Spt5 from the TACK group of archaea, a transcription elongation factor that associates with RNA polymerase, was the target of this binder design study. The stretch of the protein used may have been a single domain of it.

Target sequence: MVFFALRVSSGQELSAVRILKARAESLGIPVKSMVFIPRMKGYLFIEADRAHDVSRLVRGVSRVKMLQTDPISFDEIKSMIIKEPEKIVVKAGDIVKIIKGNFKGYQARVLSVVESEKGVTLNLELVGLGKPWEIRLPLEHVRLAESKEVEE

The starting design was a minibinder of 92 residues.

Starting binder sequence: MSKEEEEVLDKLEDFLSEISNASKKERKKLAVEFVKEIKEEFPGEGSIVVSVYKEKFGKKKKKDDDDDDDYVLKIPLKNENGNPVIIKIIII

The predicted pose of the binder on its target:
């Protein structure tokens, strides 16, 4: 029993189930089950015998692509269900762009990252203002302008 | 995640292995039996309220074809941090 990971447009996962089921029936491709985890947006797991069959199934479906040709086990899917997704995409030293709030459009350097049960808060230093302005914003109010975590 | 939820995931894996070798009609029967087994072993209003339902994907519904509807297992669990996670298994 093996699964294949599919990348699907977020919010279109159940529509993809519909399309892939119809294509499988039309093409005579044996599909046994599909696993959908609503919290994992943009992913769908399909149980099939061969990667080639899954490749044929998704060929020409513009919103669906095979994430990898290597099969995955249910143990790997179970690990994704059990474990909290990695949520931290920034670290101290990263440059971020502020996308919400009074400082929308400014860039800032991350001074520190504070995790709590309520979420992730960033201590930031605004750049380009000629003086040190430190602010605190939720992670959701920024996006990476440039990441340095690969270096470390 | 509780010990009971880990056992449900282990039983789900065994169930998926069983339906992997089953005919299309037998898969639906096994899905209903799986839900019944889980309800009997994990009774009450705990965090594990497993269900199975019928759904028609992408086709115009016909009365005579309702037996060919896809069965969907819905398995609500909590992850290692106690956050809710829902798993949906579409039985083809």
């Amino acid at each position: 029993m093996v699964f294949f990971a599919l990348r699907v447009s977020s919010g279109q996962e159940l529509s993809a189930v519909r399309i892939l089921k119809a294509r499988a029936e039309s093409l005579g491709i044996p599909v046994k089950s599909m696993v959908f985890i609503p919290r994992m947006k943009g992913y769908l797991f399909i149980e099939a015998d061969r990667a080639h069959d899954v490749s044929r199934l998704v060929r020409g479906v513009s919103r669906v692509k095979m994430l990898q040709t290597d099969p995955i086990s249910f143990d790997e899917i179970k690990s994704m269900i059990i474990k909290e997704p990695e949520k931290i995409v920034v670290k101290a030293g990263d440059i971020v762009k502020i996308i919400k709030g009074n400082f929308k459009g400014y860039q800032a350097r991350v001074l520190s990252v504070v995790e709590s049960e309520k979420g992730v808060t960033l201590n930031l230093e605004l750049v380009g203002l000629g003086k040190p302005w430190e602010i605190r914003l939720p992670l959701e109010h920024v996006r990476l302008a440039e990441s340095k975590e690969v270096e470390e | 995640m509780s010990k009971e939820e880990e056992e449900v995931l282990d039983k789900l894996e065994d169930f998926l292995s069983e339906i992997s070798n089953a005919s299309k009609k037998e898969r639906k029967k096994l899905a209903v039996e799986f839900v019944k087994e889980i309800k009997e072993e994990f009774p009450g209003e705990g965090s594990i309220v497993v269900s199975v339902y019928k759904e028609k994907f992408g086709k115009k519904k016909k009365k005579d074809d309702d037996d060919d509807d896809d069965y969907v297992l819905k398995i609500p669990l909590k992850n290692e941090n106690g956050n809710p996670v829902i798993i949906k298994i579409i039985i083809i």

Structures and outcomes alike were computed, resting on a model's own judgement of each interface, and nothing was measured in the laboratory.

In its modelled pose, the starting binder met the target along two main elements. Its first helix placed Leu12, Glu13 and Leu16 against the target's Phe74, while Leu9 and Asp10 met the target's Lys78, Asp10 through a salt bridge. Its third strand ran beside the target segment from Lys32 to Phe36. There the binder's Lys88, Ile90 and Ile92 formed backbone hydrogen bonds with the target's Phe36, Met34 and Lys32 respectively. Between these elements, the binder's Phe57 covered the target's Leu14, Val17 and Arg18, and Asp70 formed a salt bridge with the target's Lys21. Each design below was compared with the baseline, meaning the best design reached by that point.

## Design 1: Glu80Met, Lys88Asp and Ile90Leu

With Glu80Met, Lys88Asp and Ile90Leu, the binder was predicted to bind the target far less avidly, and the baseline stayed as it was. Glu80, in a loop, had lain against the target's Ile82 and Lys83. On the third strand, Lys88 had covered the target's Phe36, and Ile90 had packed against Val17 and Met34. No reliable placement emerged for the new side chains. Aspartate, short and acidic, probably could not cover Phe36 as lysine had, but the three substitutions came together and their effects could not be separated.

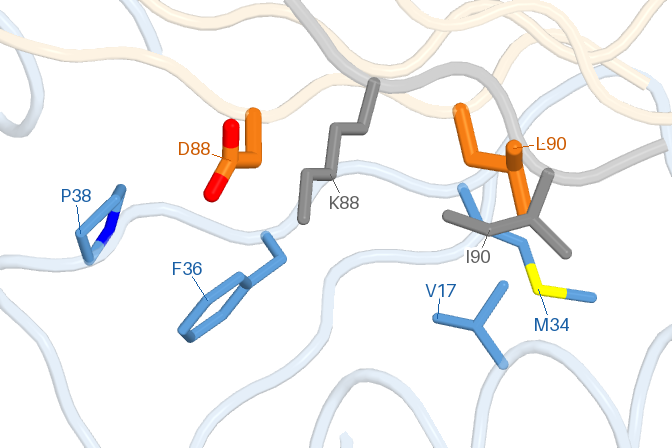
Close-up of Ile90Leu and Lys88Asp, with the old side chains in gray, the new ones in orange and the target's Val17, Met34, Phe36 and Pro38 in blue. Only one of the repeated predictions is pictured each time, with dashes for its possible hydrogen bonds; only those that persist from model to model count as bonds in the text.

## Design 2: Phe57Met, Ile87Gly and Ile89Leu

Phe57Met, Ile87Gly and Ile89Leu: binding was predicted to deteriorate severely versus the baseline, which was kept. Phe57 had sat over the target's Leu14, Val17 and Arg18, while Ile87 and Ile89 on the third strand had met Ile81 and Val35. The model gave no trustworthy position for the replacements. Glycine has no side chain with which to fill the space beside Ile81, which may have contributed, although no single substitution could be blamed.

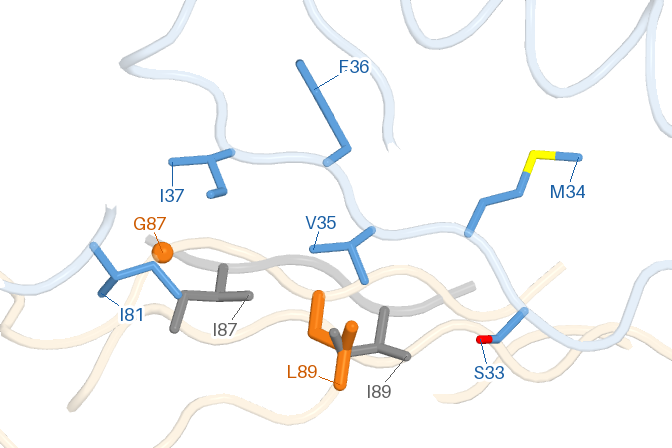
Close-up of Ile89Leu and Ile87Gly, with the variant laid onto the earlier design's pose and the target's Ser33, Met34, Val35, Phe36, Ile37 and Ile81 drawn.

## Design 3: Ile86Phe

For the Ile86Phe variant, the interface with the target was predicted to bind far worse, so the baseline was unchanged. Ile86, on the third strand, had only grazed the target's Phe36, Ile37 and Pro38, whereas Phe86 settled against Pro38. Elsewhere, the binder's Asn81 gained a hydrogen bond to the target's Glu84, but Glu80 lost its contact with Ile82 and Lys88 its contact with Phe36. The bulkier aromatic ring may have disturbed these neighbours, at a cost greater than its own new contact repaid.

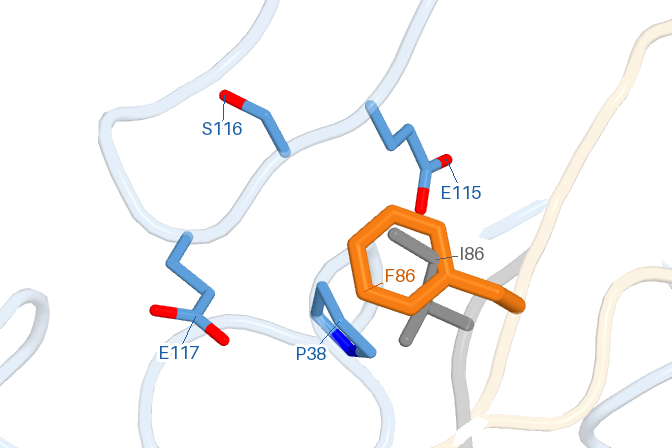
Close-up of Ile86Phe, with the old binder laid onto the new pose and the target's Pro38, Glu115, Ser116 and Glu117 drawn.

## Design 4: Leu12Tyr, Asp70Tyr and Ile90Ser

With Leu12Tyr, Asp70Tyr and Ile90Ser, the binder was expected to bind the target far less avidly, and the baseline was retained. Leu12 on the first helix had packed on the target's Phe74, Asp70 on the second strand had paired with Lys21, and Ile90 had filled the greasy surface formed by Val17 and Met34. None of the new residues was placed with confidence. Serine, small and polar, was probably a poor substitute for isoleucine there, though its share of the loss remained unknown.

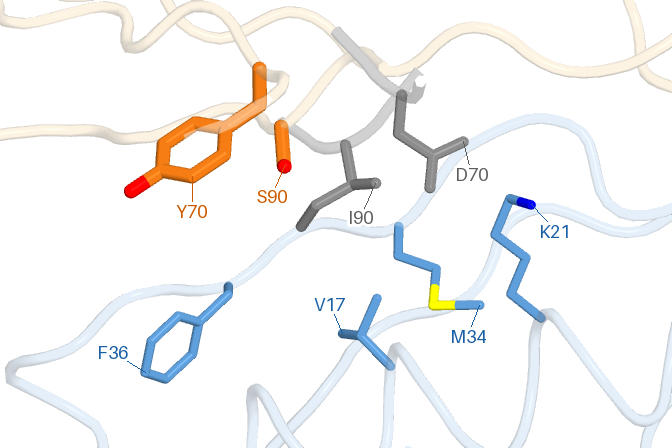
Close-up of Ile90Ser and Asp70Tyr, with the variant laid onto the earlier design's pose and the target's Val17, Lys21, Met34 and Phe36 drawn.

## Design 5: Asn79Tyr, Pro84Ile and Ile91Val

Asn79Tyr, Pro84Ile and Ile91Val: binding was predicted to improve over the baseline, and this design became the new baseline. Asn79, on the second strand, had touched the target's Ile82 and hydrogen-bonded to Glu84. Tyr79 instead packed on Arg39 and Pro85, and its side chain hydrogen-bonded to Arg39 and to the backbone of Ile81. Ile84, on the third strand, gained backbone hydrogen bonds with Val113 and Glu115 where proline had merely grazed Arg39. Val91 changed little beside Lys32, and Glu80 lost its contacts with Ile82 and Lys83. The larger aromatic tyrosine, with its polar hydroxyl, plausibly suited its new surroundings, but the gain belonged to the three substitutions jointly.

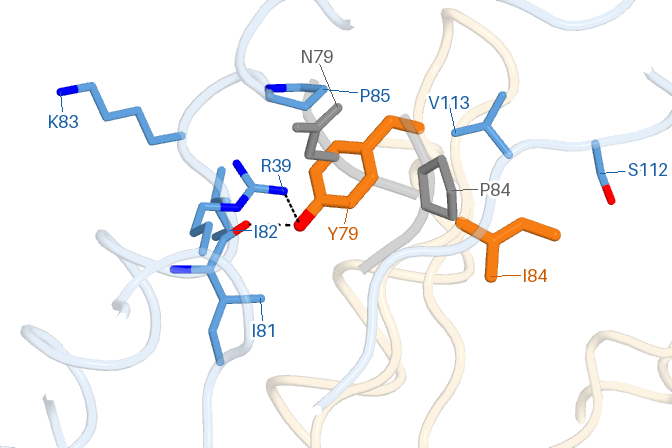
Close-up of Asn79Tyr and Pro84Ile, with the old binder laid onto the new pose and the target's Arg39, Ile81, Ile82, Lys83, Pro85, Ser112 and Val113 drawn.

## Design 6: Leu16Val, Phe57Leu and Lys88Leu

For the Leu16Val, Phe57Leu and Lys88Leu variant, the interface with the target was predicted to bind far worse, and the baseline was kept. Leu16 had packed on the target's Met1 and Phe74, and Phe57 on Val17 and Arg18. Lys88 had formed a salt bridge with Glu117 besides its backbone pairing with Phe36. The altered residues had no dependable modelled position. Uncharged leucine could not have maintained that salt bridge, one possible factor among three inseparable changes.

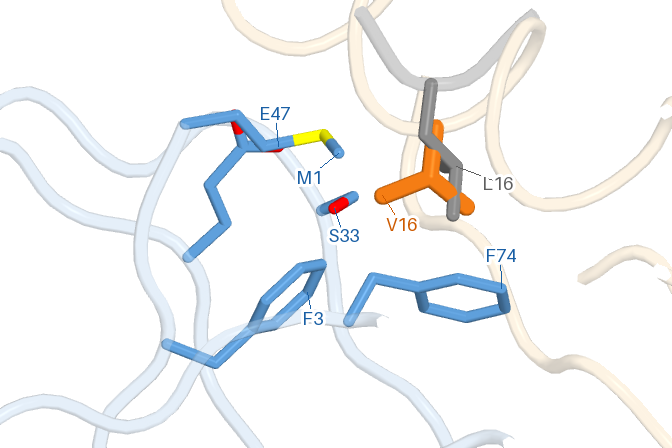
Close-up of Leu16Val, with the variant laid onto the earlier design's pose and the target's Met1, Phe3, Ser33, Glu47 and Phe74 drawn.

## Design 7: Arg27Glu, Gly58Glu and Asn83His

With Arg27Glu, Gly58Glu and Asn83His, the binder was predicted to bind the target far less avidly, leaving the baseline in place. Arg27, on the second helix, had packed on the target's Lys32. Gly58 had sat close to Arg18 and Lys21, and Asn83 had touched Val113. The new contacts could not be read with any confidence. Two acidic residues near basic target residues might have been expected to help, so the known contacts did not explain the loss.

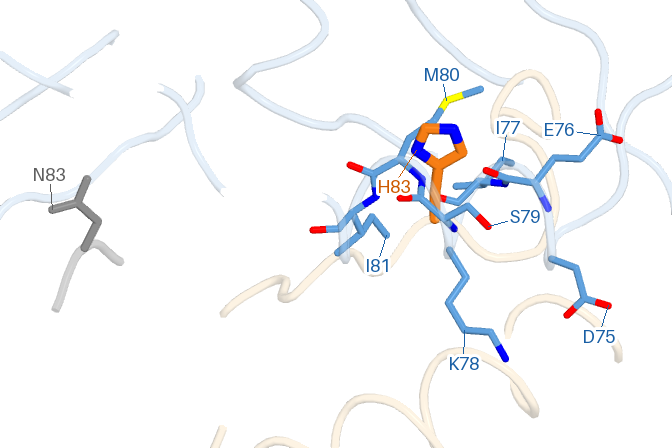
Close-up of Asn83His, with the variant laid onto the earlier design's pose and the target's Asp75, Glu76, Ile77, Lys78, Ser79, Met80 and Ile81 drawn.

## Design 8: Ile92Phe

Ile92Phe: binding was predicted to improve over the baseline, and the substitution was carried forward in a new baseline. At the binder's C-terminus, Ile92 had packed on the target's Met34 and shared backbone hydrogen bonding with Lys32. Phe92 kept that bonding and spread its contacts over Val17, Lys21, Val31, Lys32, Ser33 and Met34. Glu55 also gained a salt bridge with Arg18, while Asp70 lost its own with Lys21. The larger aromatic side chain probably covered more of this mostly greasy surface.

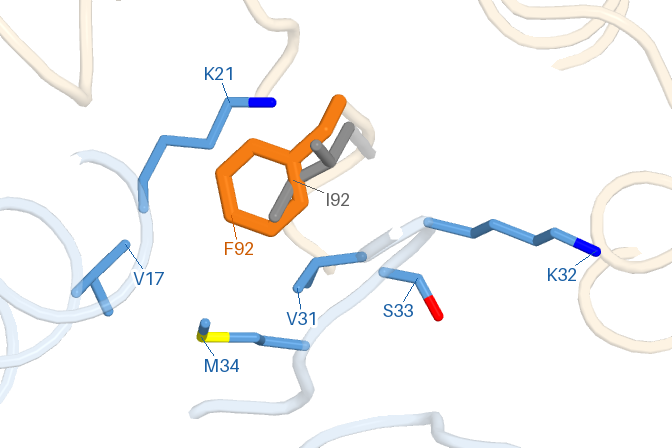
Close-up of Ile92Phe, with the target's Val17, Lys21, Val31, Lys32, Ser33 and Met34 drawn.

## Design 9: Ile90Lys

For the Ile90Lys variant, the interface with the target was predicted to bind far worse, and the baseline did not change. Ile90 had packed on the target's Val17 and Met34 and paired with Met34 through the backbone. Lys90 was not placed reliably. A charged side chain was likely unwelcome against two hydrophobic residues, and here the loss followed from a single substitution.

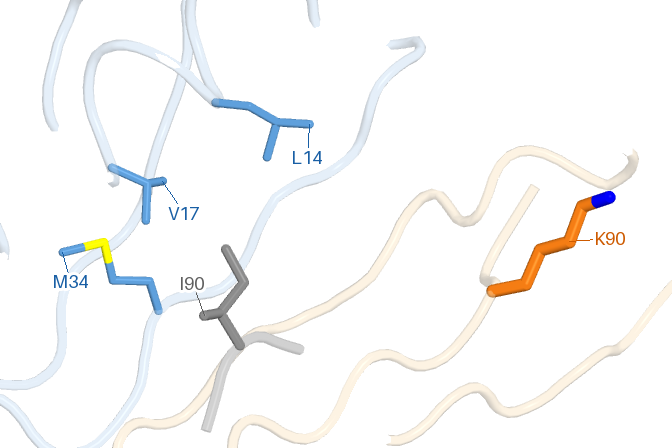
Close-up of Ile90Lys, with the variant laid onto the earlier design's pose and the target's Leu14, Val17 and Met34 drawn.

## Design 10: Lys88Val

With Lys88Val, the binder was expected to bind the target far less avidly, so the baseline stood. Lys88 had combined backbone hydrogen bonding to the target's Phe36 with side-chain packing on the same residue. The model offered no firm pose for Val88. Valine is shorter and uncharged, and may have covered Phe36 less well. This substitution was made alone, so the predicted loss could be assigned to position 88.

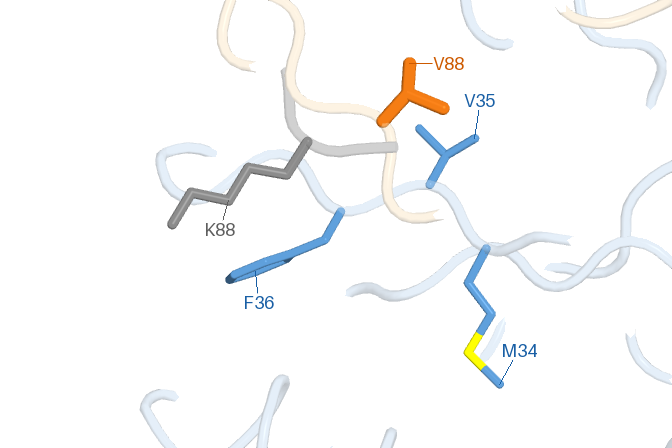
Close-up of Lys88Val, with the variant laid onto the earlier design's pose and the target's Met34, Val35 and Phe36 drawn.

## Design 11: Arg27Gln, Tyr79Leu and Lys88Met

Arg27Gln, Tyr79Leu and Lys88Met: binding was predicted to deteriorate severely versus the baseline, which was retained. Arg27 had lain against the target's Lys32 and Lys88 against Phe36. Tyr79 had packed on Arg39 and Glu84, with side-chain hydrogen bonds to Arg39 and the backbone of Ile81. The replacements' positions were left uncertain. Leucine could not have made the tyrosine's hydrogen bonds, a plausible part of a loss shared among three changes.

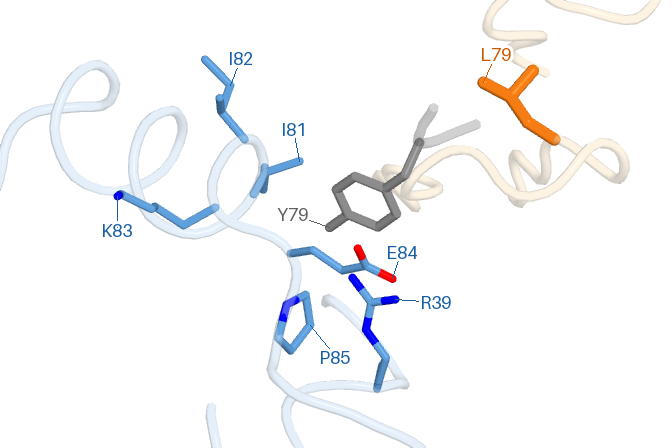
Close-up of Tyr79Leu, with the variant laid onto the earlier design's pose and the target's Arg39, Ile81, Ile82, Lys83, Glu84 and Pro85 drawn.

## Design 12: Ile86Leu, Lys88Ile and Phe92Ile

For the Ile86Leu, Lys88Ile and Phe92Ile variant, the interface with the target was predicted to bind far worse, and the baseline was kept. Leu86 moved from the target's Pro38 to Ile81, and Ile88 exchanged Phe36 for Val35. Ile92 held no steady contact where Phe92 had covered six target residues. Asp70 regained its salt bridge with Lys21, evidently without rescuing the design. The smaller isoleucine at position 92 probably gave up useful surface, though the substitutions were not tested apart.

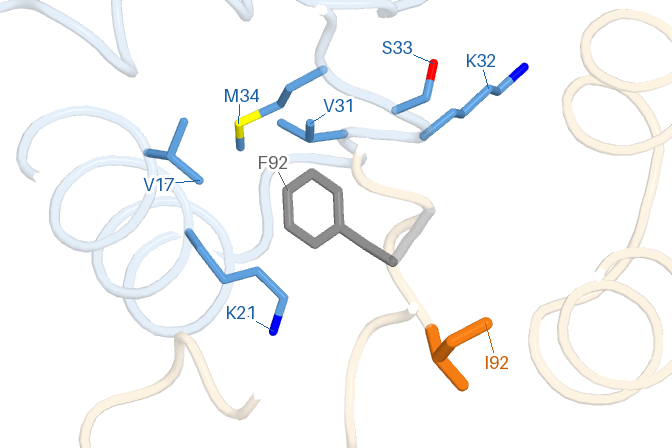
Close-up of Phe92Ile, with the target's Val17, Lys21, Val31, Lys32, Ser33 and Met34 drawn.

## Design 13: Ile87Val

With Ile87Val, the binder was predicted to bind the target far less avidly, and the baseline was unchanged. Ile87, on the third strand, had packed on the target's Ile81, and Val87 received no confident placement. Valine is slightly smaller and may have filled the space less fully, but so mild a substitution did not obviously account for so large a loss.

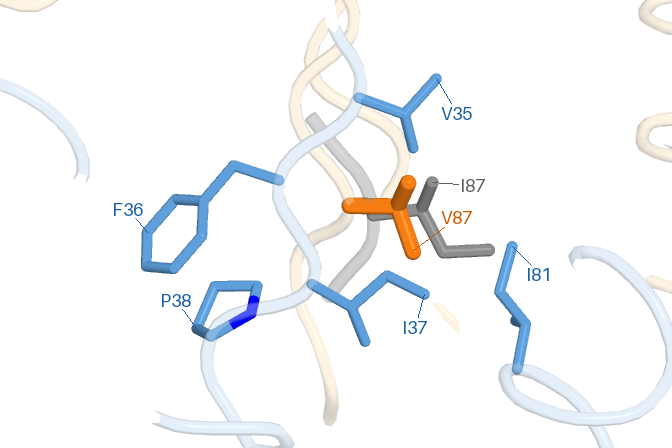
Close-up of Ile87Val, with the target's Val35, Phe36, Ile37, Pro38 and Ile81 drawn.

## Design 14: Val52Met

Val52Met: binding was predicted to hold about steady versus the baseline, which was retained. Position 52, on the first strand, had no steady contact with the target before or after the change. That distance from the interface probably explained the indifference.

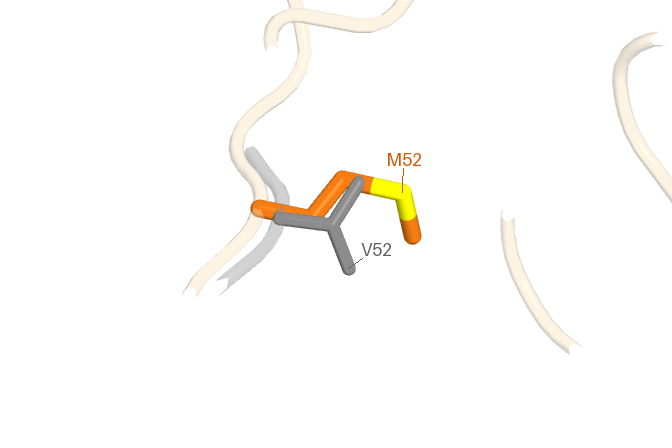
Close-up of Val52Met, with no target residue close enough to be drawn.

## Design 15: Glu13Arg, Glu55Gln and Lys59Phe

For the Glu13Arg, Glu55Gln and Lys59Phe variant, the interface with the target was predicted to bind far worse, and the baseline stayed. On the first helix, Arg13 exchanged a salt bridge with the target's Lys78 for one with Asp75. Gln55 replaced a salt bridge to Arg18 with a hydrogen bond to the backbone of Val31. Phe59 lost the contacts that Lys59 had made with Ala22 and Ser26. Losing lysine's polar contact at position 59 may have mattered, but the combination left the cause open.

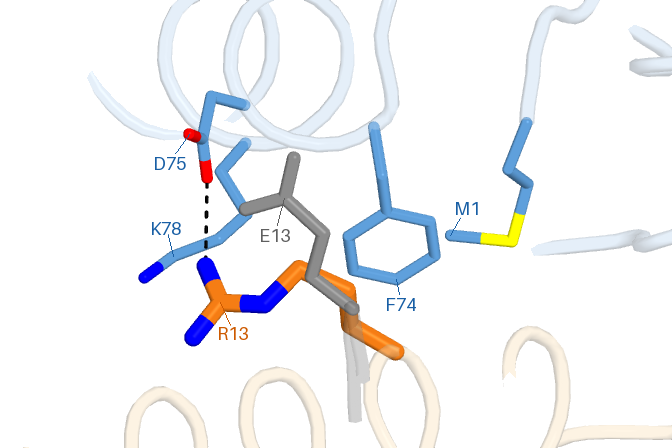
Close-up of Glu13Arg, with the target's Met1, Phe74, Asp75 and Lys78 drawn.

## Design 16: Glu13Lys

With Glu13Lys, the binder was predicted to bind the target about as before, and the baseline was kept. Glu13 had packed on the target's Phe74 and paired with Lys78, despite lying near the like-charged Asp75. Lys13 still packed on Phe74 but paired with Asp75 instead. One salt bridge had in effect replaced another, which may be why the outcome barely moved.

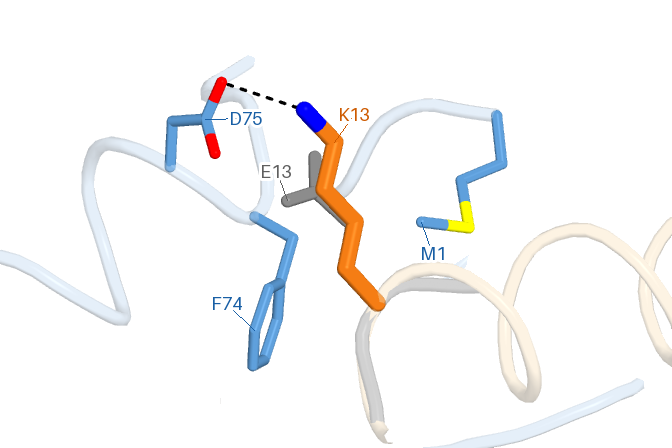
Close-up of Glu13Lys, with the old binder laid onto the new pose and the target's Met1, Phe74 and Asp75 drawn.

## Design 17: Asn81Ser

Asn81Ser: binding was predicted to remain about level with the baseline, which again stood. Asn81, in a loop, had hydrogen-bonded to the target's Glu84, and Ser81 did the same. Both side chains are small and polar, so the exchange was probably easy to accommodate.

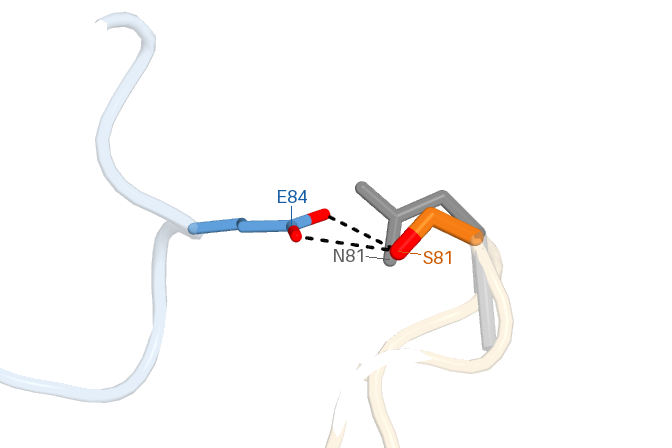
Close-up of Asn81Ser, with the old binder laid onto the new pose and the target's Glu84 drawn.

## The final design and what the target favored

The best design overall was the baseline set by Ile92Phe, which also carried Asn79Tyr, Pro84Ile and Ile91Val. It was predicted to bind far better than the starting design.

Final binder sequence: MSKEEEEVLDKLEDFLSEISNASKKERKKLAVEFVKEIKEEFPGEGSIVVSVYKEKFGKKKKKDDDDDDDYVLKIPLKYENGNIVIIKIIVF

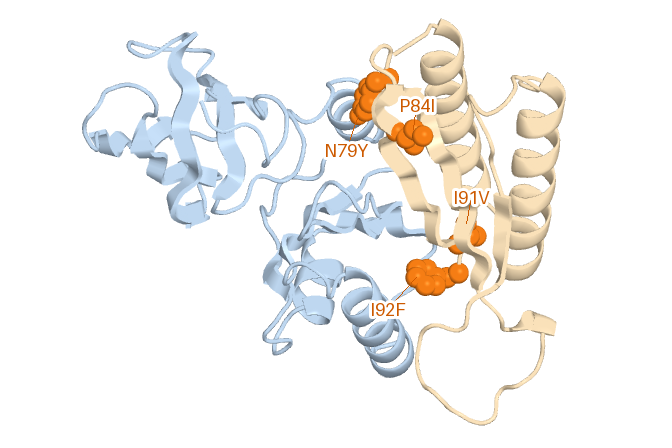
The whole final complex, with the target in pale blue, the binder in pale orange and the side chains that differ from the start shown as orange spheres.

The predictions favored a binder whose third strand ran beside the target's Lys32 to Phe36. Position 90 called for a hydrophobic side chain against Val17 and Met34: lysine alone was predicted to be very damaging, and serine and leucine appeared only in failing combinations. Position 88 favored lysine over Phe36. Valine alone brought a large predicted loss, and every other replacement there fell within a poor group. Isoleucine was best kept at positions 86 and 87, where phenylalanine and valine, respectively, were each predicted to be costly alone.

The clearest single gain was a large aromatic residue at position 92, spread across Val17, Lys21 and the segment from Val31 to Met34. Tyrosine at position 79, near Arg39 and Ile81, was also favored, though less certainly, because it was gained and lost only alongside other changes. Phe57 and Leu16 likewise appeared worth keeping, on similarly shared evidence.

Elsewhere the target seemed more tolerant. Position 13 accepted either charge when glutamate became lysine, position 81 accepted a small polar residue facing Glu84, and position 52 lay away from the interface. The predictions therefore advised against polar or charged residues at position 90, against trimming the third strand's side chains, and against altering several contact residues at once.